Side-chain requirements for a nanobody against a molybdopterin synthase sulfur carrier subunit

The site on this target, the molybdopterin synthase sulfur carrier subunit from Actinomycetota, poses a mixed chemical problem. Nonpolar side chains lie among charged residues and loop backbone, so a binder has to bury greasy surface without stranding the polar groups beside it. All structures here are computed models of the complex, and every outcome is a prediction drawn from them, not a measurement.

The target sequence is: MEQELRDDLDHGGARGTGALVRVRHFAAARAAAGVPEEELDLAGEVDLGAVVAELERRHGDRMARVLASVSFLVDGVAARGRDTPLPAVCSVDVLPPFAGG

The starting binder, a nanobody of 123 residues, is: QVQLQESGGGLVQPGGSLRLSCAASGDTSGIQMVGWYRQAPGHQRELVAVKNGDVVPDYTESVKGRFTISRDNARKMVYLQMNSLKPEDTAVYYCNAMRPVRPSVPGEVYVYWGQGTQVTVSS

Folding the sequences together gives this model.
Amino acid sequence: MEQELRDDLDHGGARGTGALVRVRHFAAARAAAGVPEEELDLAGEVDLGAVVAELERRHGDRMARVLASVSFLVDGVAARGRDTPLPAVCSVDVLPPFAGG
Amino acid sequence: QVQLQESGGGLVQPGGSLRLSCAASGDTSGIQMVGWYRQAPGHQRELVAVKNGDVVPDYTESVKGRFTISRDNARKMVYLQMNSLKPEDTAVYYCNAMRPVRPSVPGEVYVYWGQGTQVTVSS
């Protein structure tokens, strides 16, 4: 049952059918998530804000504090803000905040 | 404006080693985070290593213990030492550099990429 739904999403690709997002965590984000990476399967029109909200839901306040200061790359491109729309299949890298300089 | 140029790629046998270099030029004074990414044919570009100032570098799991990122600010160089290479490490390797758009504003970054250097691990 669950696998059939996932196969249908793999065949989709149309805008507005959701996004399969591979999130890769580094440094404090990896510690807060407890895993080096995870997949999010988000419905509807997905932006970076939806990814942030799901990560906070999964991992709680520690993640929320970390995500307030991190940088995000979507398929290697710096995201300008939380309203950045995401492709149907993409990767998001959660990079540590800049070290004090 | 920052320009990055990678070098040191090539063909190497499994178990071998390569050292990649990334020369930075232009206005590099604001660069605070540097990294190496790789992209194999048919795959998304993935982060391999990141060095954030003086913080201990971080690595993707598949390269931990084998790869070491380092930075020489005086020479404007970033390096990736790759040991115990495997066929799965075959990819184009890209250097990147990042600086904040505005100091102390999280999430706003300029990102600069090099052109890439091919690493092929094959018998």

Residues are numbered sequentially along each chain, not by an antibody scheme. Each variant is compared with the parent sequence, meaning the best design up to that point.

The first variant is R99->S in the binder's CDR3, where the arginine only grazes target F98. Placed in the parent sequence, it leaves predicted binding about where it was. Serine grazes F98 too, and binder P106 loses its packing on target S69. Neither the positive charge nor that proline contact appears to matter much, and the arginine stays.

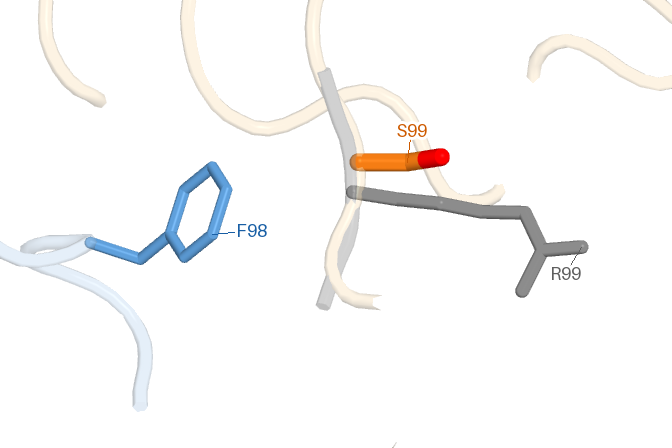
R99->S beside target F98, with the old side chain gray, the new one orange and the target's residues blue. Only one of the repeated predictions is pictured each time, with dashes for its possible hydrogen bonds; the text follows the consensus of the predictions, so the two can differ.

In CDR2, V55->L lengthens a side chain that just reaches target A99. With this substitution, the modelled complex seems about as tightly bound. Leucine does pack on A99, but binder M33 comes away from target L95 and binder P106 from target S69. The small gain may be offset by those losses, and the parent sequence is unchanged.

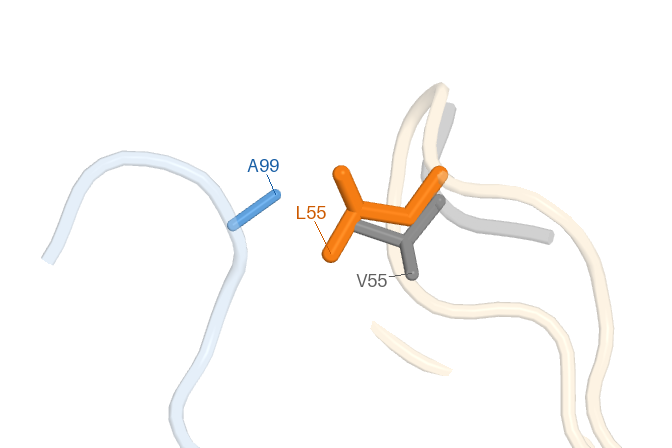
V55->L beside target A99.

D58->Y replaces a CDR2 aspartate that packs on target F26, hydrogen bonds to the backbone of A27 and forms a salt bridge with the helix residue R30. The binder bearing it is predicted to underperform the parent sequence, and no reliable pose emerges. Tyrosine cannot supply the charge that pairs with R30, which probably outweighs anything its ring could offer F26. The aspartate is kept.

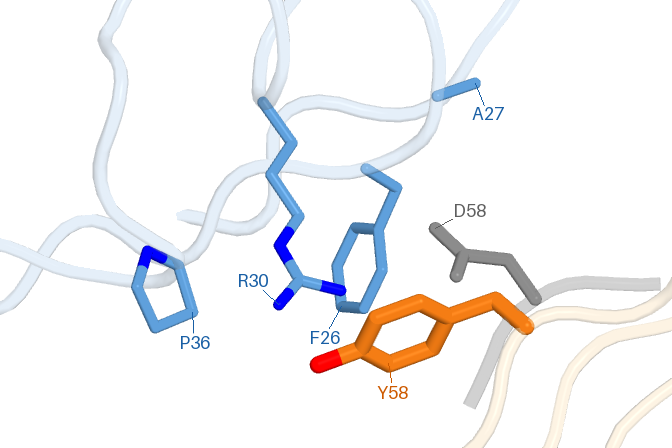
D58->Y with target F26, A27, R30 and P36.

Q32->L alters a CDR1 glutamine that lies against target F98. Relative to the parent sequence, it is likely neutral for binding in the model. Leucine rests on the same ring, so swapping the amide for a nonpolar group of similar size seems to add little. It is not adopted.

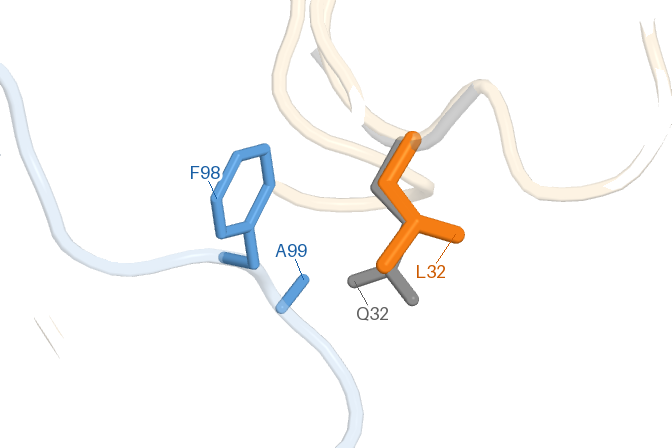
Q32->L near target F98 and A99.

N52->Y/P106->H changes two loops at once. In CDR2, N52 packs on target P96, F98 and A99 and hydrogen bonds to the backbone of P97 and A99, while in CDR3, P106 touches target S69. Introducing the pair is expected to lower binding, and the binder cannot be placed with confidence. Loss of the asparagine's hydrogen bonds is a plausible cause, but this variant cannot separate the two substitutions. Neither is carried forward.

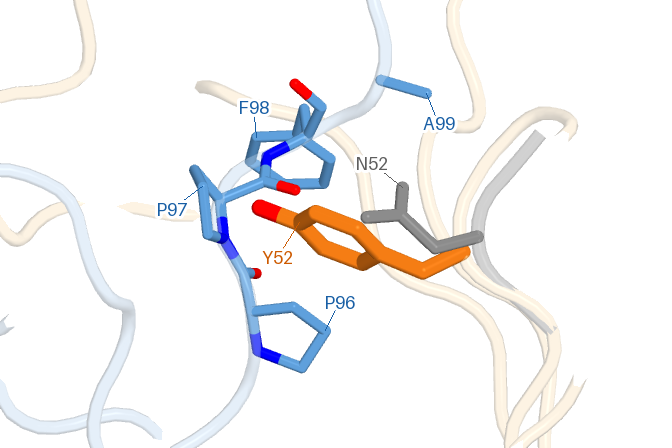
N52->Y, with the variant laid onto the earlier design's pose, beside target P96, P97, F98 and A99.

G107->F/V109->F puts two aromatic rings into CDR3. The glycine only brushes target V70, S71 and A79, and the valine packs on target F98. The predicted interaction between the target and this variant benefits. F107 now lies against target L48, F72 and the loop from A79 to R82, while F109 covers S71, A78 and F98. Both also hydrogen bond to target R80 through their own backbone, although binder P106 leaves target S69.

The rings probably bury surface that the smaller residues left open, and may hold CDR3 where its backbone can pair with the target. The gain belongs to the two together, and this variant becomes the parent sequence.

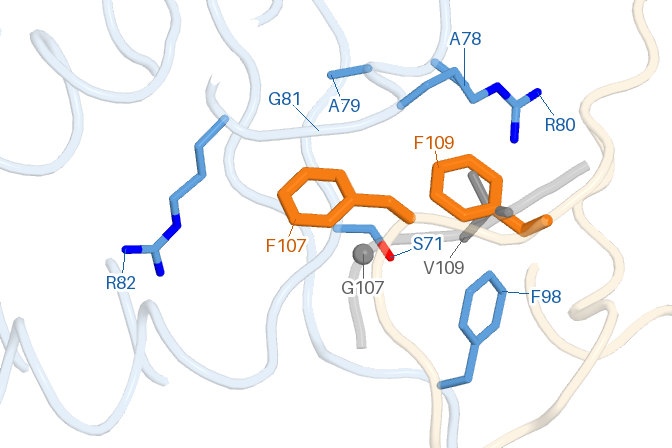
G107->F/V109->F against target S71, A78 to R82, and F98.

N52->A trims the CDR2 asparagine that sits on target P96, F98 and A99 and bonds to the backbone of P97 and A99. In the new parent sequence, it shifts predicted binding sharply for the worse, leaving no dependable pose. Alanine is too small to clash, so the likely cause is the missing amide, which gives the backbone of the target's C-terminal tail its hydrogen-bonding partner. The asparagine remains.

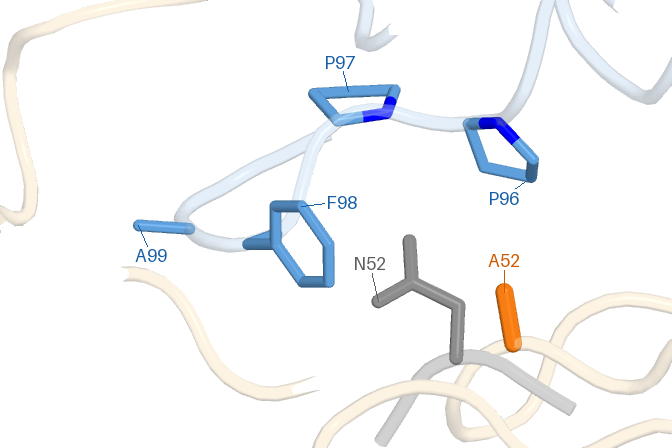
N52->A with target P96, P97, F98 and A99.

M98->Y acts on a CDR3 methionine that packs on target L95 and F98. With tyrosine there, the modelled complex seems much more tightly bound. The ring keeps both contacts and extends to the strand residue L73. Binder Y37 gives up its own packing on L73 and hydrogen bonds to target D93, binder P106 returns to target S69, and the backbone of binder F107 bonds to target S71. A flat, rigid ring probably fills this nonpolar patch better than a flexible methionine and helps its neighbors settle. This variant is the new parent sequence.

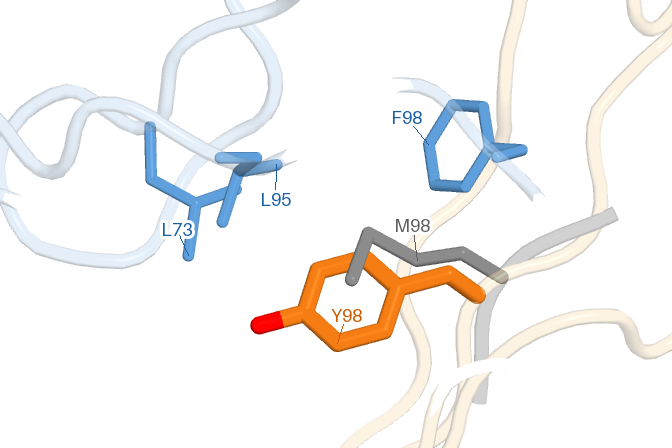
M98->Y against target L73, L95 and F98.

G53->L adds a side chain in CDR2 where the glycine scarcely meets target A99. The binder bearing it is predicted to underperform the parent sequence by a wide margin and has no trustworthy pose. So slight a contact does not explain the loss. Leucine may crowd the target's tail, or the loop may need glycine's backbone freedom to position binder N52. The glycine stays.

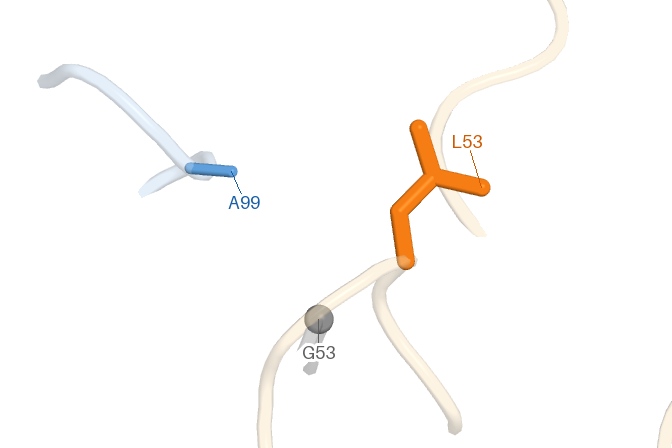
G53->L near target A99.

Y98->L puts a branched aliphatic group in place of the binder ring that spans target L73, L95 and F98. It is likely detrimental to predicted binding relative to the parent sequence. Leucine reaches only F98, and the links from binder Y37 to target D93, P106 to S69 and F107 to S71 all disappear. Nonpolar character alone seems insufficient without the tyrosine's reach and shape, so leucine is set aside.

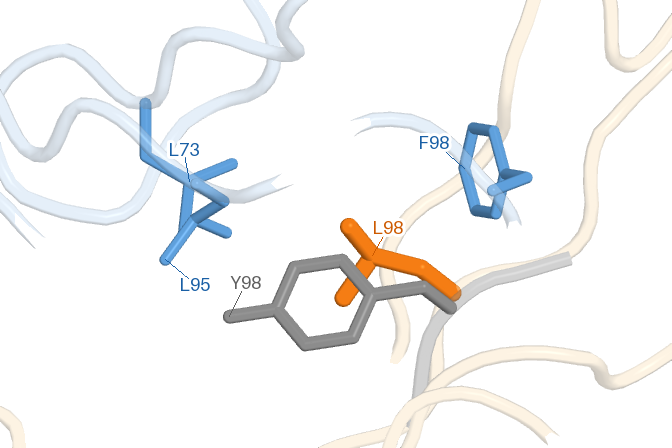
Y98->L with target L73, L95 and F98.

Y98->E presents a carboxylate to the same three target residues, L73, L95 and F98. Introducing it is expected to lower binding greatly, and the model settles on no convincing arrangement. Burying a charge among leucines and a phenylalanine means stripping away its water with nothing in return, which is the probable cost here. The tyrosine is retained.

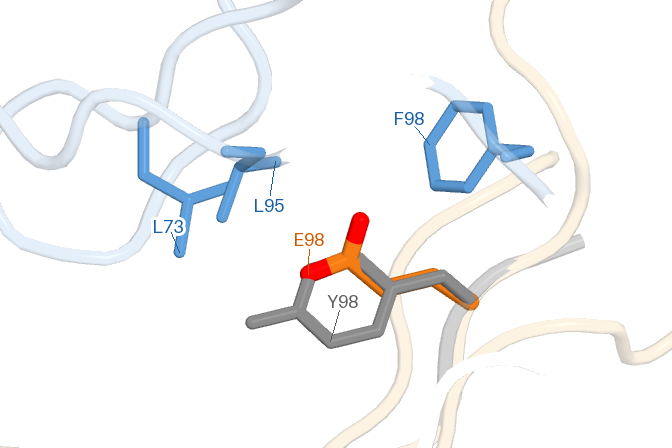
Y98->E, with the variant laid onto the earlier design's pose, beside target L73, L95 and F98.

N52->Y now appears alone, replacing an asparagine that in this parent sequence packs on target F98 and A99 and bonds to the backbone of P97 and A99. The predicted interaction with the target suffers badly, and the pose is uncertain. Tyrosine can hydrogen bond, but its hydroxyl sits much farther out than the amide. Since both a smaller and a larger residue do poorly, the position seems to need asparagine's particular length and polarity, and it keeps that residue.

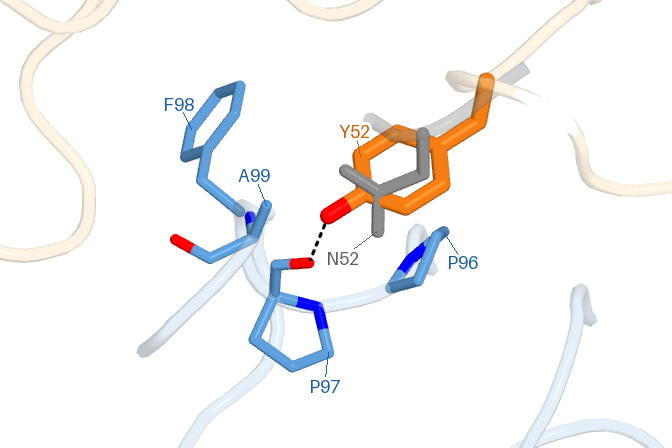
N52->Y beside target P96, P97, F98 and A99.

V55->A/Y98->M shortens a CDR2 valine that now has no steady target contact and restores methionine in place of the tyrosine on target L73, L95 and F98. Placed in the parent sequence, the pair shifts predicted binding very unfavorably. A55 makes no steady contact either, and M98 touches all three residues. However, binder F107 loses its bond to target S71, binder F109 leaves target L95 and binder V111 leaves target L73. The earlier comparison of methionine with tyrosine points to position 98, though a share for A55 cannot be excluded. Both substitutions are dropped.

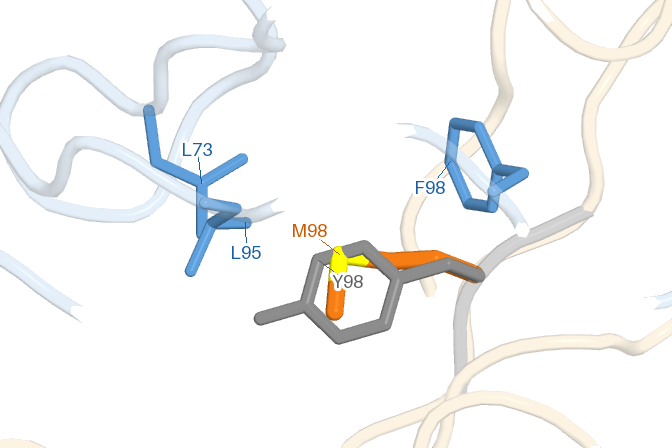
Y98->M with target L73, L95 and F98.

Y98->W enlarges the binder ring that rests on target L73, L95 and F98. With tryptophan, the modelled complex seems far more loosely bound. All three contacts persist, and binder Q32 gains packing on F98, but binder Q44 loses its hydrogen bond to target S91, P106 leaves target S69 and F107 leaves target A79. The bulkier indole may nudge the binder out of register, although the contacts only partly explain so large a drop. Tyrosine stays in the parent sequence.

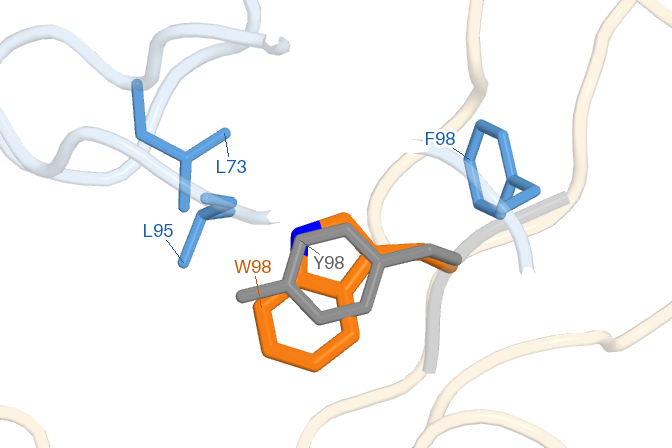
Y98->W against target L73, L95 and F98.

Q32->A shortens the CDR1 glutamine, which by now only skims target F98, A99, G100 and G101. The binder bearing it is predicted to outperform the parent sequence. Alanine packs on F98, while the backbone bond from binder F107 to target S71 is lost. Since leucine made no difference in an earlier background, small size may matter more than hydrophobicity, perhaps by leaving room for the target's tail. This variant becomes the parent sequence.

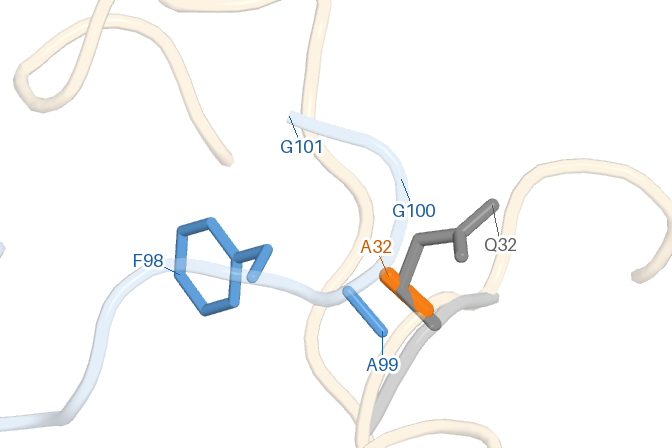
Q32->A beside target F98, A99, G100 and G101.

V111->L adds a carbon to a CDR3 valine that packs on target L73 and A78. Relative to the parent sequence, it is likely detrimental to computed binding. Despite its greater size, leucine only grazes L73, G76 and A78. Binder F109 loses target L95 and binder W113 loses its hydrogen bond to the backbone of target G76, though binder E61 picks up target P36. The compact, beta-branched valine probably sits better here and keeps its neighbors seated, and it is retained.

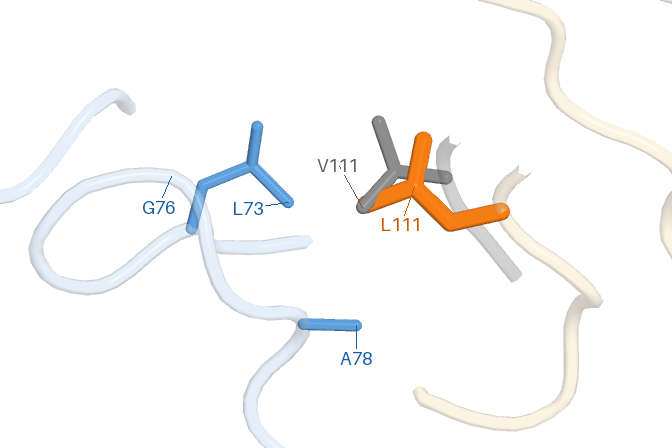
V111->L with target L73, G76 and A78.

Y59->E changes a CDR2 tyrosine that has no steady contact with the target. The predicted interaction suffers severely, and no credible pose is found. Direct contacts offer no explanation. The tyrosine may support the stretch of the binder that presents D58, or the added charge may disturb it. The substitution is not kept.

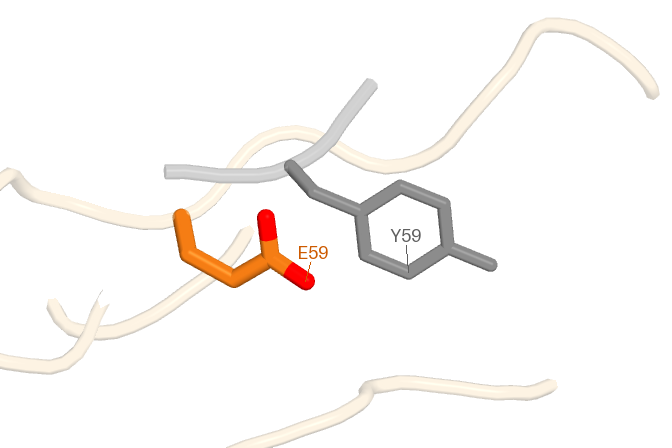
Y59->E, with no target residue close enough to be drawn.

The best design overall carries Q32->A/M98->Y/G107->F/V109->F. It is predicted to bind far better than the starting nanobody, and its interface is modelled with confidence.

Its sequence is: QVQLQESGGGLVQPGGSLRLSCAASGDTSGIAMVGWYRQAPGHQRELVAVKNGDVVPDYTESVKGRFTISRDNARKMVYLQMNSLKPEDTAVYYCNAYRPVRPSVPFEFYVYWGQGTQVTVSS

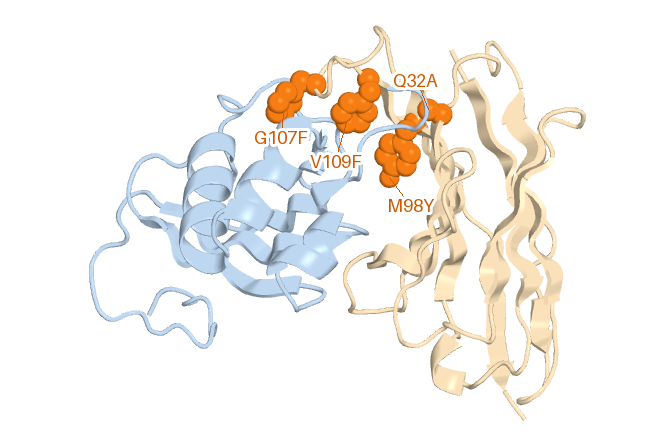
The final complex, with the target pale blue, the binder pale orange and the side chains that differ from the start as orange spheres.

The predictions favor a binder that covers the nonpolar patch of target L73, L95 and F98 with well-fitted rings. Tyrosine is preferred at binder position 98 over methionine, leucine, tryptophan and glutamate. Phenylalanines at 107 and 109, tested only as a pair, extend the coverage to target S71, F72 and the loop from A78 to R82. Around this core, the models prefer compact binder residues: alanine at 32, glycine at 53 and valine at 111.

They also favor matched polar partners, with binder N52 on the backbone of target P97 and A99, and binder D58 opposite target R30. Framework hydrogen bonds from binder Y37, Q44 and W113 to target D93, S91 and G76 accompany the best design, though those residues are never varied. Binder positions 55 and 99 tolerate leucine and serine respectively, with no predicted gain. What the predictions discourage is charge in the nonpolar patch, extra bulk where the fit is already close, loss of the N52 amide or the D58 carboxylate, and treating a residue such as binder Y59 as free to change simply because it has no steady contact with the target.